Biochemist: A tyrosine sits among acidic and polar side chains on the helices of our target, a tetratricopeptide repeat protein from Chryseobacterium. The binder is a nanobody, and numbering runs sequentially along each chain, with no antibody scheme.

The target sequence is: MKLKNGFGLSKNLKFLRQQMLKNDFKDANKIFNKISKDDKNFSLTEDEVNSWGYQLIEQGKKNEAMEIFKLNTLLFPKSSNVYDSYGEILETLGNRKEAIINYRKSLELNPDNTNAANYLKDKK

The starting nanobody is: QVQLVETGGGLVQPGGSLRLSCTASGFTSRKLAMNWVRQAPGKGLEWLSRIKSANGETKYADSVKGRFTISRDNAKNTLYLQMNSLQPDDTAVYFCARGYSYHGIDINGLFSWGQGTQVTVSS

A model of the two together, with the target as the first chain:
Amino acid sequence: MKLKNGFGLSKNLKFLRQQMLKNDFKDANKIFNKISKDDKNFSLTEDEVNSWGYQLIEQGKKNEAMEIFKLNTLLFPKSSNVYDSYGEILETLGNRKEAIINYRKSLELNPDNTNAANYLKDKK
Amino acid sequence: QVQLVETGGGLVQPGGSLRLSCTASGFTSRKLAMNWVRQAPGKGLEWLSRIKSANGETKYADSVKGRFTISRDNAKNTLYLQMNSLQPDDTAVYFCARGYSYHGIDINGLFSWGQGTQVTVSS
């Protein structure tokens, strides 16, 4: 059986993906805010958004993944893990200064985040 | 891109066993997990189990806990589902799928899917 595009994805994530693609992944926060204003029940989970970011990395779309991970820090600002993933893509793209900021935030929110702690050990 | 291929489905009598396999190719991240999901005729997707890529930690849906065992052979990049004590309501297409599952079971976070393998449990 051949699976259709978007198999297993939530309706809300499919809609966000279409809007983000249409706008070349620009202004993600503005896009989300408009959608949320128009649909009070529009919601996403941290995991589904983060998974899309990793899918983009596997497709070689690292700049797009960065935009998605950045959005997830705005959607779930108290989650240690969203800052860990955002820091990871920032480091991959050569933005070490911002990667450090985000890994520090991740560790602040969860002191047991060994990945963030190990990253920061190697930094002055 | 990751490609997933399931094998091992078939016809089995109630009470029987099957082992499903899923071979994966392409890049993968430590932050992802491998999952088994099934779809019974006329029903939605039902998540069954996952194993984390980084540490091998497993989790099961209550409907299959104790009967199904997920495992992985990292050298062969192969995922397994051992299914025991099969009943007619286990009849479904079984998919392996890969995605991010940090906070738990989120079928909406699965983005790489195999084509599925049919399991039929019937007298």

How are the variants judged?

Structural biologist: All structures and outcomes here come from computation, and none from measurement. Each variant is built on and compared with the baseline, the best design so far.

Biochemist: What happens with Lys31His in CDR1 and Leu110Thr in CDR3?

Structural biologist: Predicted affinity is lower. In the baseline, Lys31 forms salt bridges with target Asp84 and Glu88, hydrogen bonds to Tyr54 and Ser85, and lies against Tyr54. Leu110 only grazes target Phe7 and Leu9. Histidine, shorter and mostly uncharged, probably suits that acidic patch less well, but the variant has no reliable pose and either substitution could contribute.

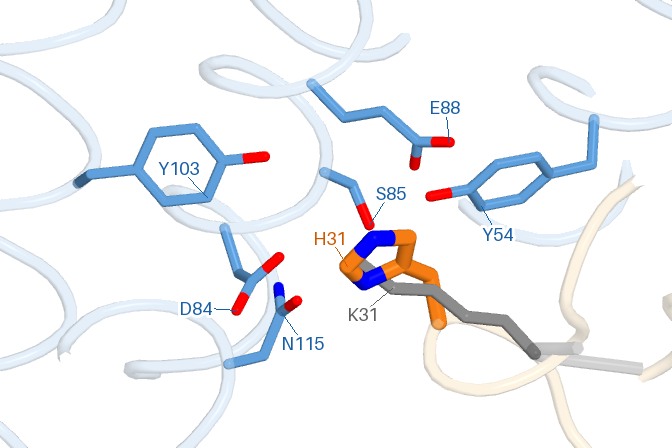
Lys31His near target Tyr54, Asp84, Ser85 and Glu88, with the old side chain gray, the new one orange and target residues blue. These views use one predicted model apiece and draw its polar contacts as dashes; the text follows the consensus of the predictions, so the two can differ.

Biochemist: And Thr28Asn with Lys31Phe, both in CDR1?

Structural biologist: That is a far poorer predicted binder, and it cannot be placed with confidence. Thr28 has no steady contact to lose, so suspicion falls on position 31. Phenylalanine offers neither lysine's charge nor its hydrogen bonds.

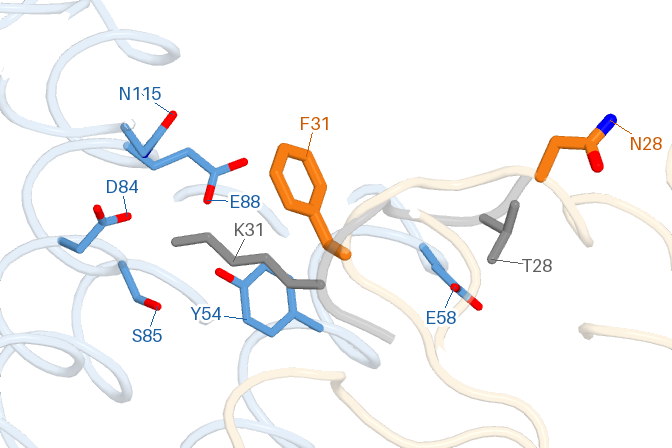
Lys31Phe and Thr28Asn laid onto the baseline pose, near target Tyr54, Glu58, Asp84 and Glu88.

Biochemist: What about Gly109Lys and Phe111Tyr in CDR3?

Structural biologist: They bring a large predicted loss. The baseline's Gly109 backbone hydrogen bonds to target Ser51, while Phe111 rests against target Ser51, Gln55 and Glu58. A long lysine or an added hydroxyl might crowd this region, though there is no trustworthy pose to confirm it.

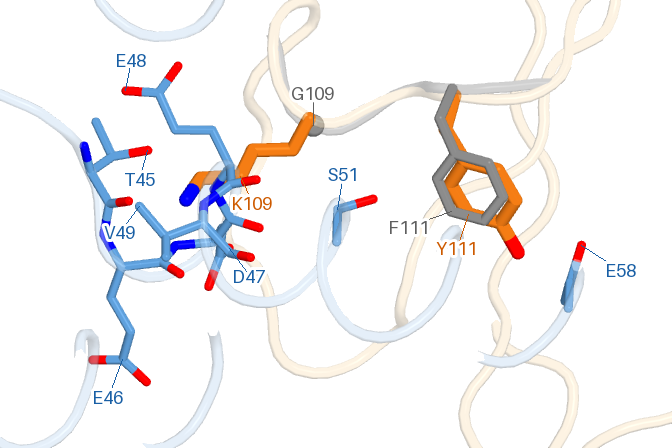
Phe111Tyr and Gly109Lys laid onto the baseline pose, near target Asp47, Glu48, Ser51 and Glu58.

Biochemist: How do Gly99Gln and Gly109Ala fare in that loop?

Structural biologist: Predicted affinity is about the same, so the baseline stays. Gly99 brushes target Ser51, whereas glutamine finds no steady partner. Ala109 keeps the backbone bond to target Ser51 and adds packing against Asp47. Binder Ser112 gains a hydrogen bond to target Glu58, but Lys31 stops packing against target Tyr54, and Tyr100 loses its contact with target Asp47 and hydrogen bond to Asn50. These changes may cancel.

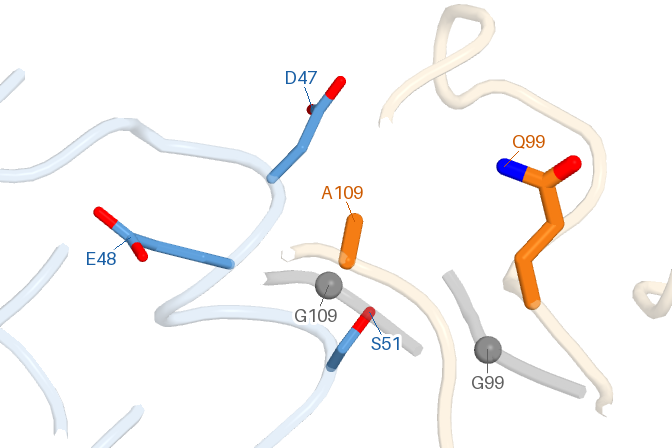
Gly109Ala and Gly99Gln with target Asp47, Glu48 and Ser51.

Biochemist: What of Asp106Arg and Asn108Asp, also in CDR3?

Structural biologist: There is little predicted change, and neither is kept. Asp106 hydrogen bonds to target Thr45 and touches Asp47; arginine simply leans on Thr45. Asp108 retains asparagine's contacts with target Ser10 and Glu48, but puts a negative charge near that glutamate. Binder Ile107 gains contact with target Gly8. This stretch seems tolerant of charge changes.

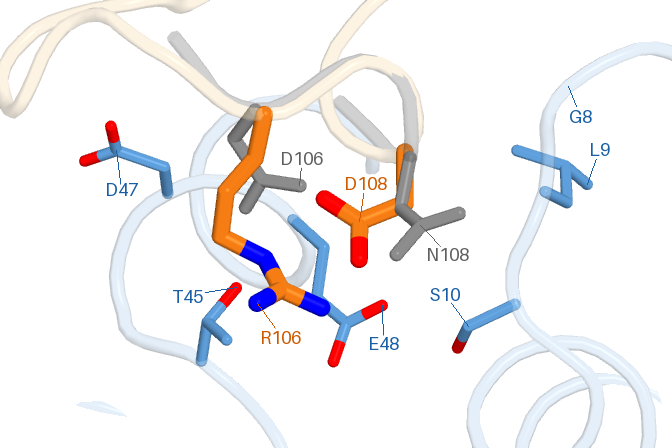
Asn108Asp and Asp106Arg with target Ser10, Thr45, Asp47 and Glu48.

Biochemist: And Arg98Lys with Leu110Gly, toward opposite ends of CDR3?

Structural biologist: The variant is a poorer predicted binder, with an uncertain pose. Arg98 forms a salt bridge with target Glu58 in the baseline. Lysine keeps the charge with less reach, while glycine at the scarcely contacting position 110 could loosen the loop. Their effects cannot be separated.

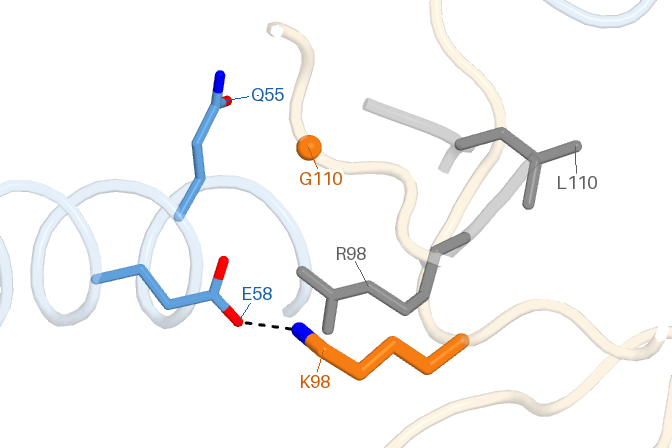
Arg98Lys and Leu110Gly with target Gln55 and Glu58.

Biochemist: What do Asp106Lys and Phe111Thr do?

Structural biologist: They give a predicted loss and no dependable pose. Position 106 accepts a positive charge in the arginine variant, which points toward Phe111Thr. A small polar threonine probably cannot cover target Ser51, Gln55 and Glu58 as the ring does.

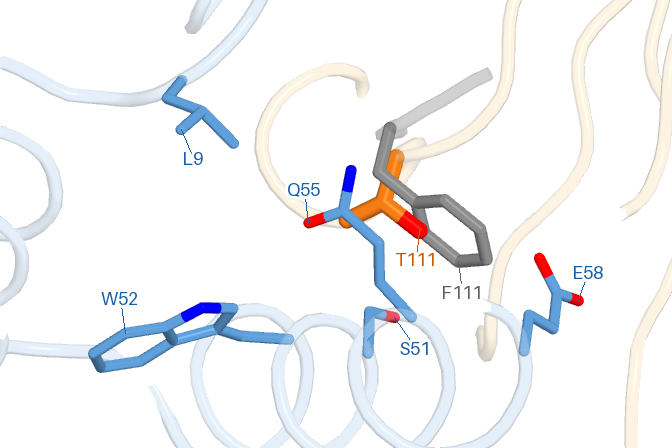
Phe111Thr with target Ser51, Trp52, Gln55 and Glu58.

Biochemist: How about Phe27His in CDR1 with Phe111Arg?

Structural biologist: Predicted affinity is far lower. Both baseline phenylalanines lie against target Glu58, and both replacements are more polar. Arginine might seem a natural partner for glutamate, but nonpolar packing may matter more here. The new contacts are unknown, since the variant has no settled placement.

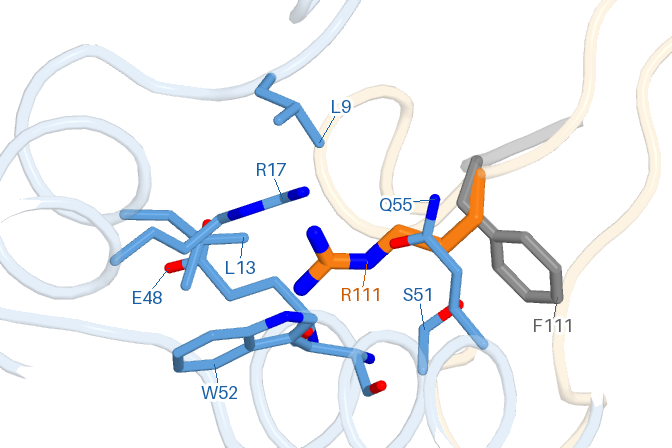
Phe111Arg laid onto the baseline pose, near target Glu48, Ser51, Trp52 and Gln55.

Biochemist: And Tyr100Gln with His103Lys in CDR3?

Structural biologist: That is a poorer predicted binder. Baseline Tyr100 spreads across target Asp47, Asn50, Ser51 and Tyr54, hydrogen bonding to Asn50, Asn81 and, through its backbone, Ser51. His103 packs against and hydrogen bonds to target Glu46 and Asp47. Losing the broad tyrosine ring is a plausible cause, but the pose is unreliable and lysine may contribute.

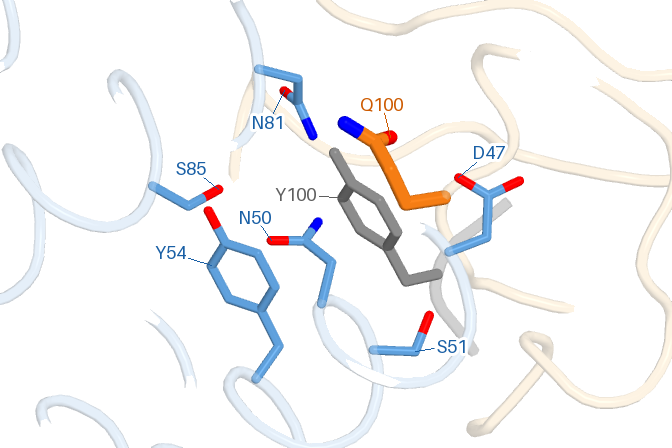
Tyr100Gln with target Asp47, Asn50, Ser51, Tyr54 and Asn81.

Biochemist: What about Tyr102Gly with His103Leu?

Structural biologist: This is a large predicted gain, and it becomes the baseline. Tyr102 touches target Asn81 and makes a backbone hydrogen bond to Asp47; glycine only skims Asp47. Leu103 gives up histidine's hydrogen bonds and settles against target Asp47 and Ser51.

The pose shifts too. Binder Phe27 meets target Tyr54, and Ser29 hydrogen bonds to target Glu88. Framework Leu45 and Phe95 leave target Phe7, and Phe95 also leaves target Leu3. A flexible glycine beside a nonpolar leucine may let the nanobody seat differently, though neither earns the credit alone.

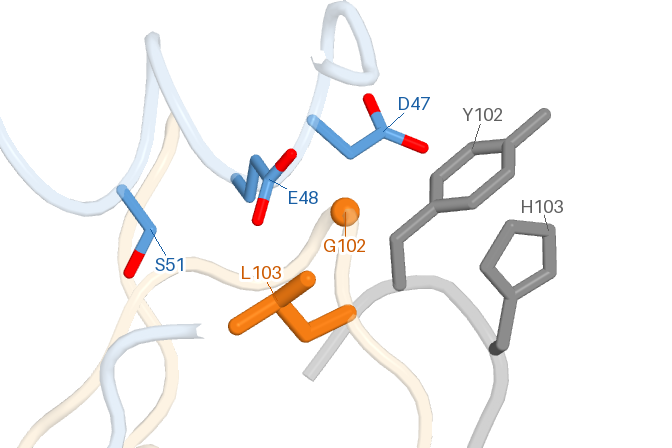
His103Leu and Tyr102Gly with target Asp47, Glu48 and Ser51, the old binder laid onto the new pose.

Biochemist: What follows from Ser53Leu in CDR2 and Arg98Gln?

Structural biologist: Predicted affinity is higher, and both enter the baseline. Gln98 replaces the salt bridge to target Glu58 with a hydrogen bond, and Lys31 gains packing against target Asp84. Position 53 has no steady target contact before or after. The contacts do not clearly explain the gain, but that salt bridge appears dispensable.

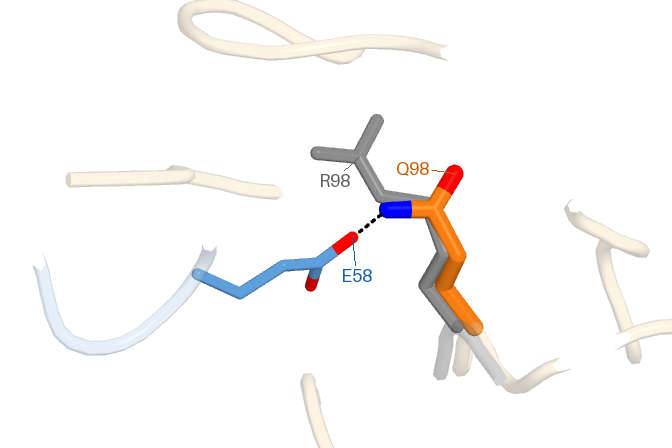
Arg98Gln with target Glu58.

Biochemist: And Ile105Asp with Gly109Tyr in CDR3?

Structural biologist: Predicted affinity holds roughly level, so neither carries forward. Neither side chain at 105 steadily engages the target. Gly109 now only grazes target Ser51, while tyrosine reaches target Gly8. There seems to be room for bulk here, with no evident reward.

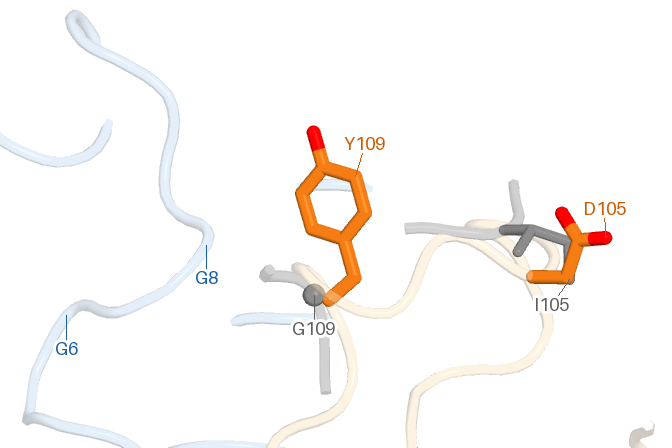
Gly109Tyr and Ile105Asp with target Gly6 and Gly8.

Biochemist: How does Met34Glu in CDR1 do with Gln98Arg?

Structural biologist: It is a better predicted binder and the new baseline. Arg98 turns the hydrogen bond to target Glu58 back into a salt bridge, and binder Gln1 gains contact with target Gln59. Neither methionine nor glutamate at 34 steadily touches the target. Charge pairing may help, but removing and restoring arginine both accompany gains, so the partner substitutions at 53 and 34 may be acting indirectly.

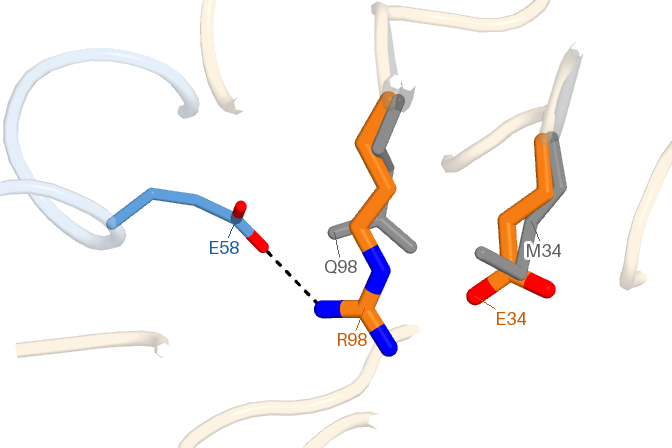
Gln98Arg and Met34Glu with target Glu58.

Biochemist: What about Lys31Tyr and Phe111Met?

Structural biologist: The predicted loss is large, and no convincing pose emerges. In this baseline, Lys31 lies against target Tyr54 and Asp84, pairs with Asp84's charge, and hydrogen bonds to Asn81 and Ser85. Phe111 covers target Tyr54, Gln55 and Glu58. Tyrosine removes the charge and methionine the flat ring, and either could be costly.

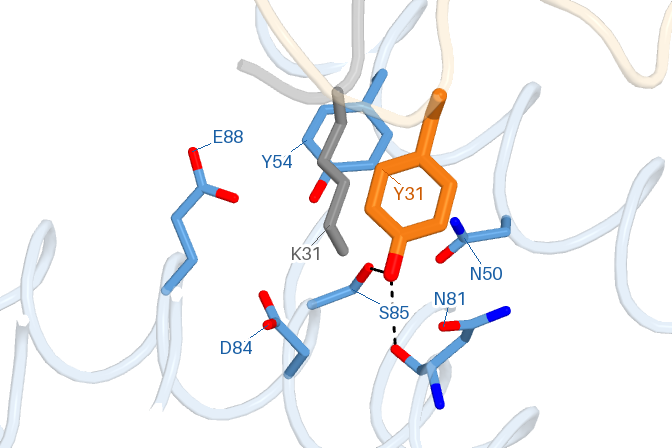
Lys31Tyr with target Tyr54, Asn81, Asp84, Ser85 and Glu88.

Biochemist: And Leu110Gln with Ser112Phe in CDR3?

Structural biologist: That makes a much poorer predicted binder, whose placement is unresolved. Baseline Ser112 hydrogen bonds to target Glu58, which a bulky phenylalanine side chain cannot do. Leu110 hardly reaches target Leu3, yet its replacement again accompanies a loss. It may support the loop's shape, although it never changes alone.

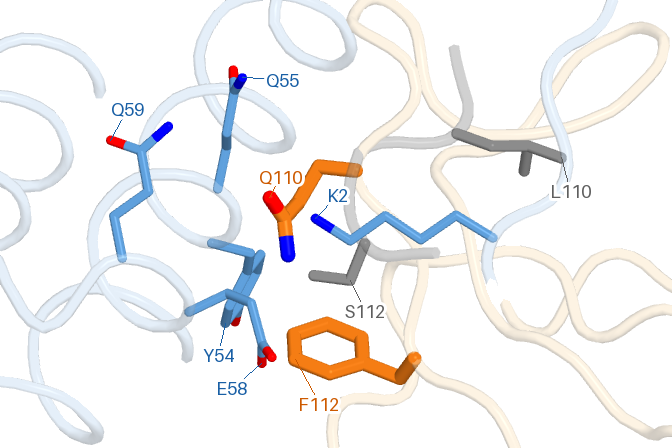
Leu110Gln and Ser112Phe with target Tyr54, Gln55, Glu58 and Gln59.

Biochemist: What do Ser29Arg in CDR1 and Leu103Tyr do?

Structural biologist: Predicted affinity is essentially unchanged, and the baseline stands. Arg29 exchanges serine's hydrogen bond to target Glu88 for a salt bridge, lies along target Tyr54, Ile57 and Thr92, and hydrogen bonds to Thr92. However, it approaches the like charge of target Lys62, and binder Phe27 loses contact with target Tyr54 and Ile57. Tyr103 touches target Asp47 and Glu48, where leucine touches Asp47 and Ser51. The new contacts may merely compensate for those displaced.

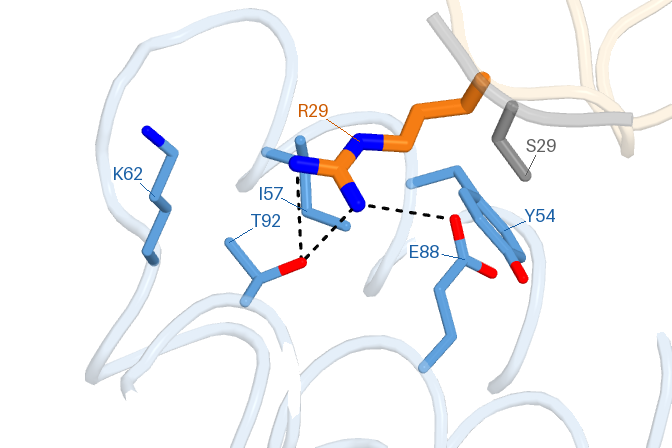
Ser29Arg with target Tyr54, Ile57, Lys62, Glu88 and Thr92.

Biochemist: Which design ranks highest overall?

Structural biologist: The one carrying Met34Glu, Ser53Leu, Tyr102Gly and His103Leu, with arginine at 98 as in the start. It is a far better predicted binder than the starting nanobody, and its interface is confidently modelled.

Its sequence is: QVQLVETGGGLVQPGGSLRLSCTASGFTSRKLAENWVRQAPGKGLEWLSRIKLANGETKYADSVKGRFTISRDNAKNTLYLQMNSLQPDDTAVYFCARGYSGLGIDINGLFSWGQGTQVTVSS

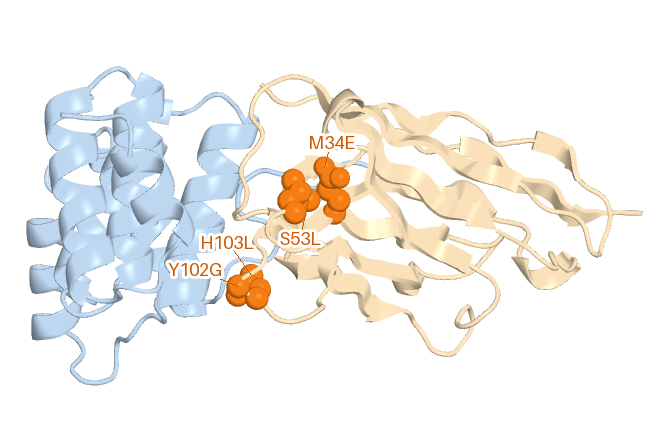
The whole final complex, with the target pale blue, the binder pale orange and side chains that differ from the start as orange spheres.

Biochemist: So what does this target want from a binder?

Structural biologist: The predictions favor surrounding target Tyr54 with binder Phe27, Lys31, Leu32, Tyr100 and Phe111. Position 31 appears to need lysine's reach and charge beside target Asp84, position 100 a ring that also hydrogen bonds, and position 111 a nonpolar aromatic ring. Target Glu58 takes polar partners in binder Arg98 and the small Ser112, while framework Leu45, Phe95 and Trp113 provide hydrophobic cover for target Met1.

They also favor glycine at binder position 102 together with leucine at 103. Leu53 and Glu34 accompany predicted gains without steady target contacts, and binder positions 29, 99, 105, 106, 108 and 109 tolerate some variation. The predictions argue against rings at 31, against replacing Tyr100, Leu110 or Phe111, and against bulk at 112, bearing in mind that each of these lessons rests on paired substitutions.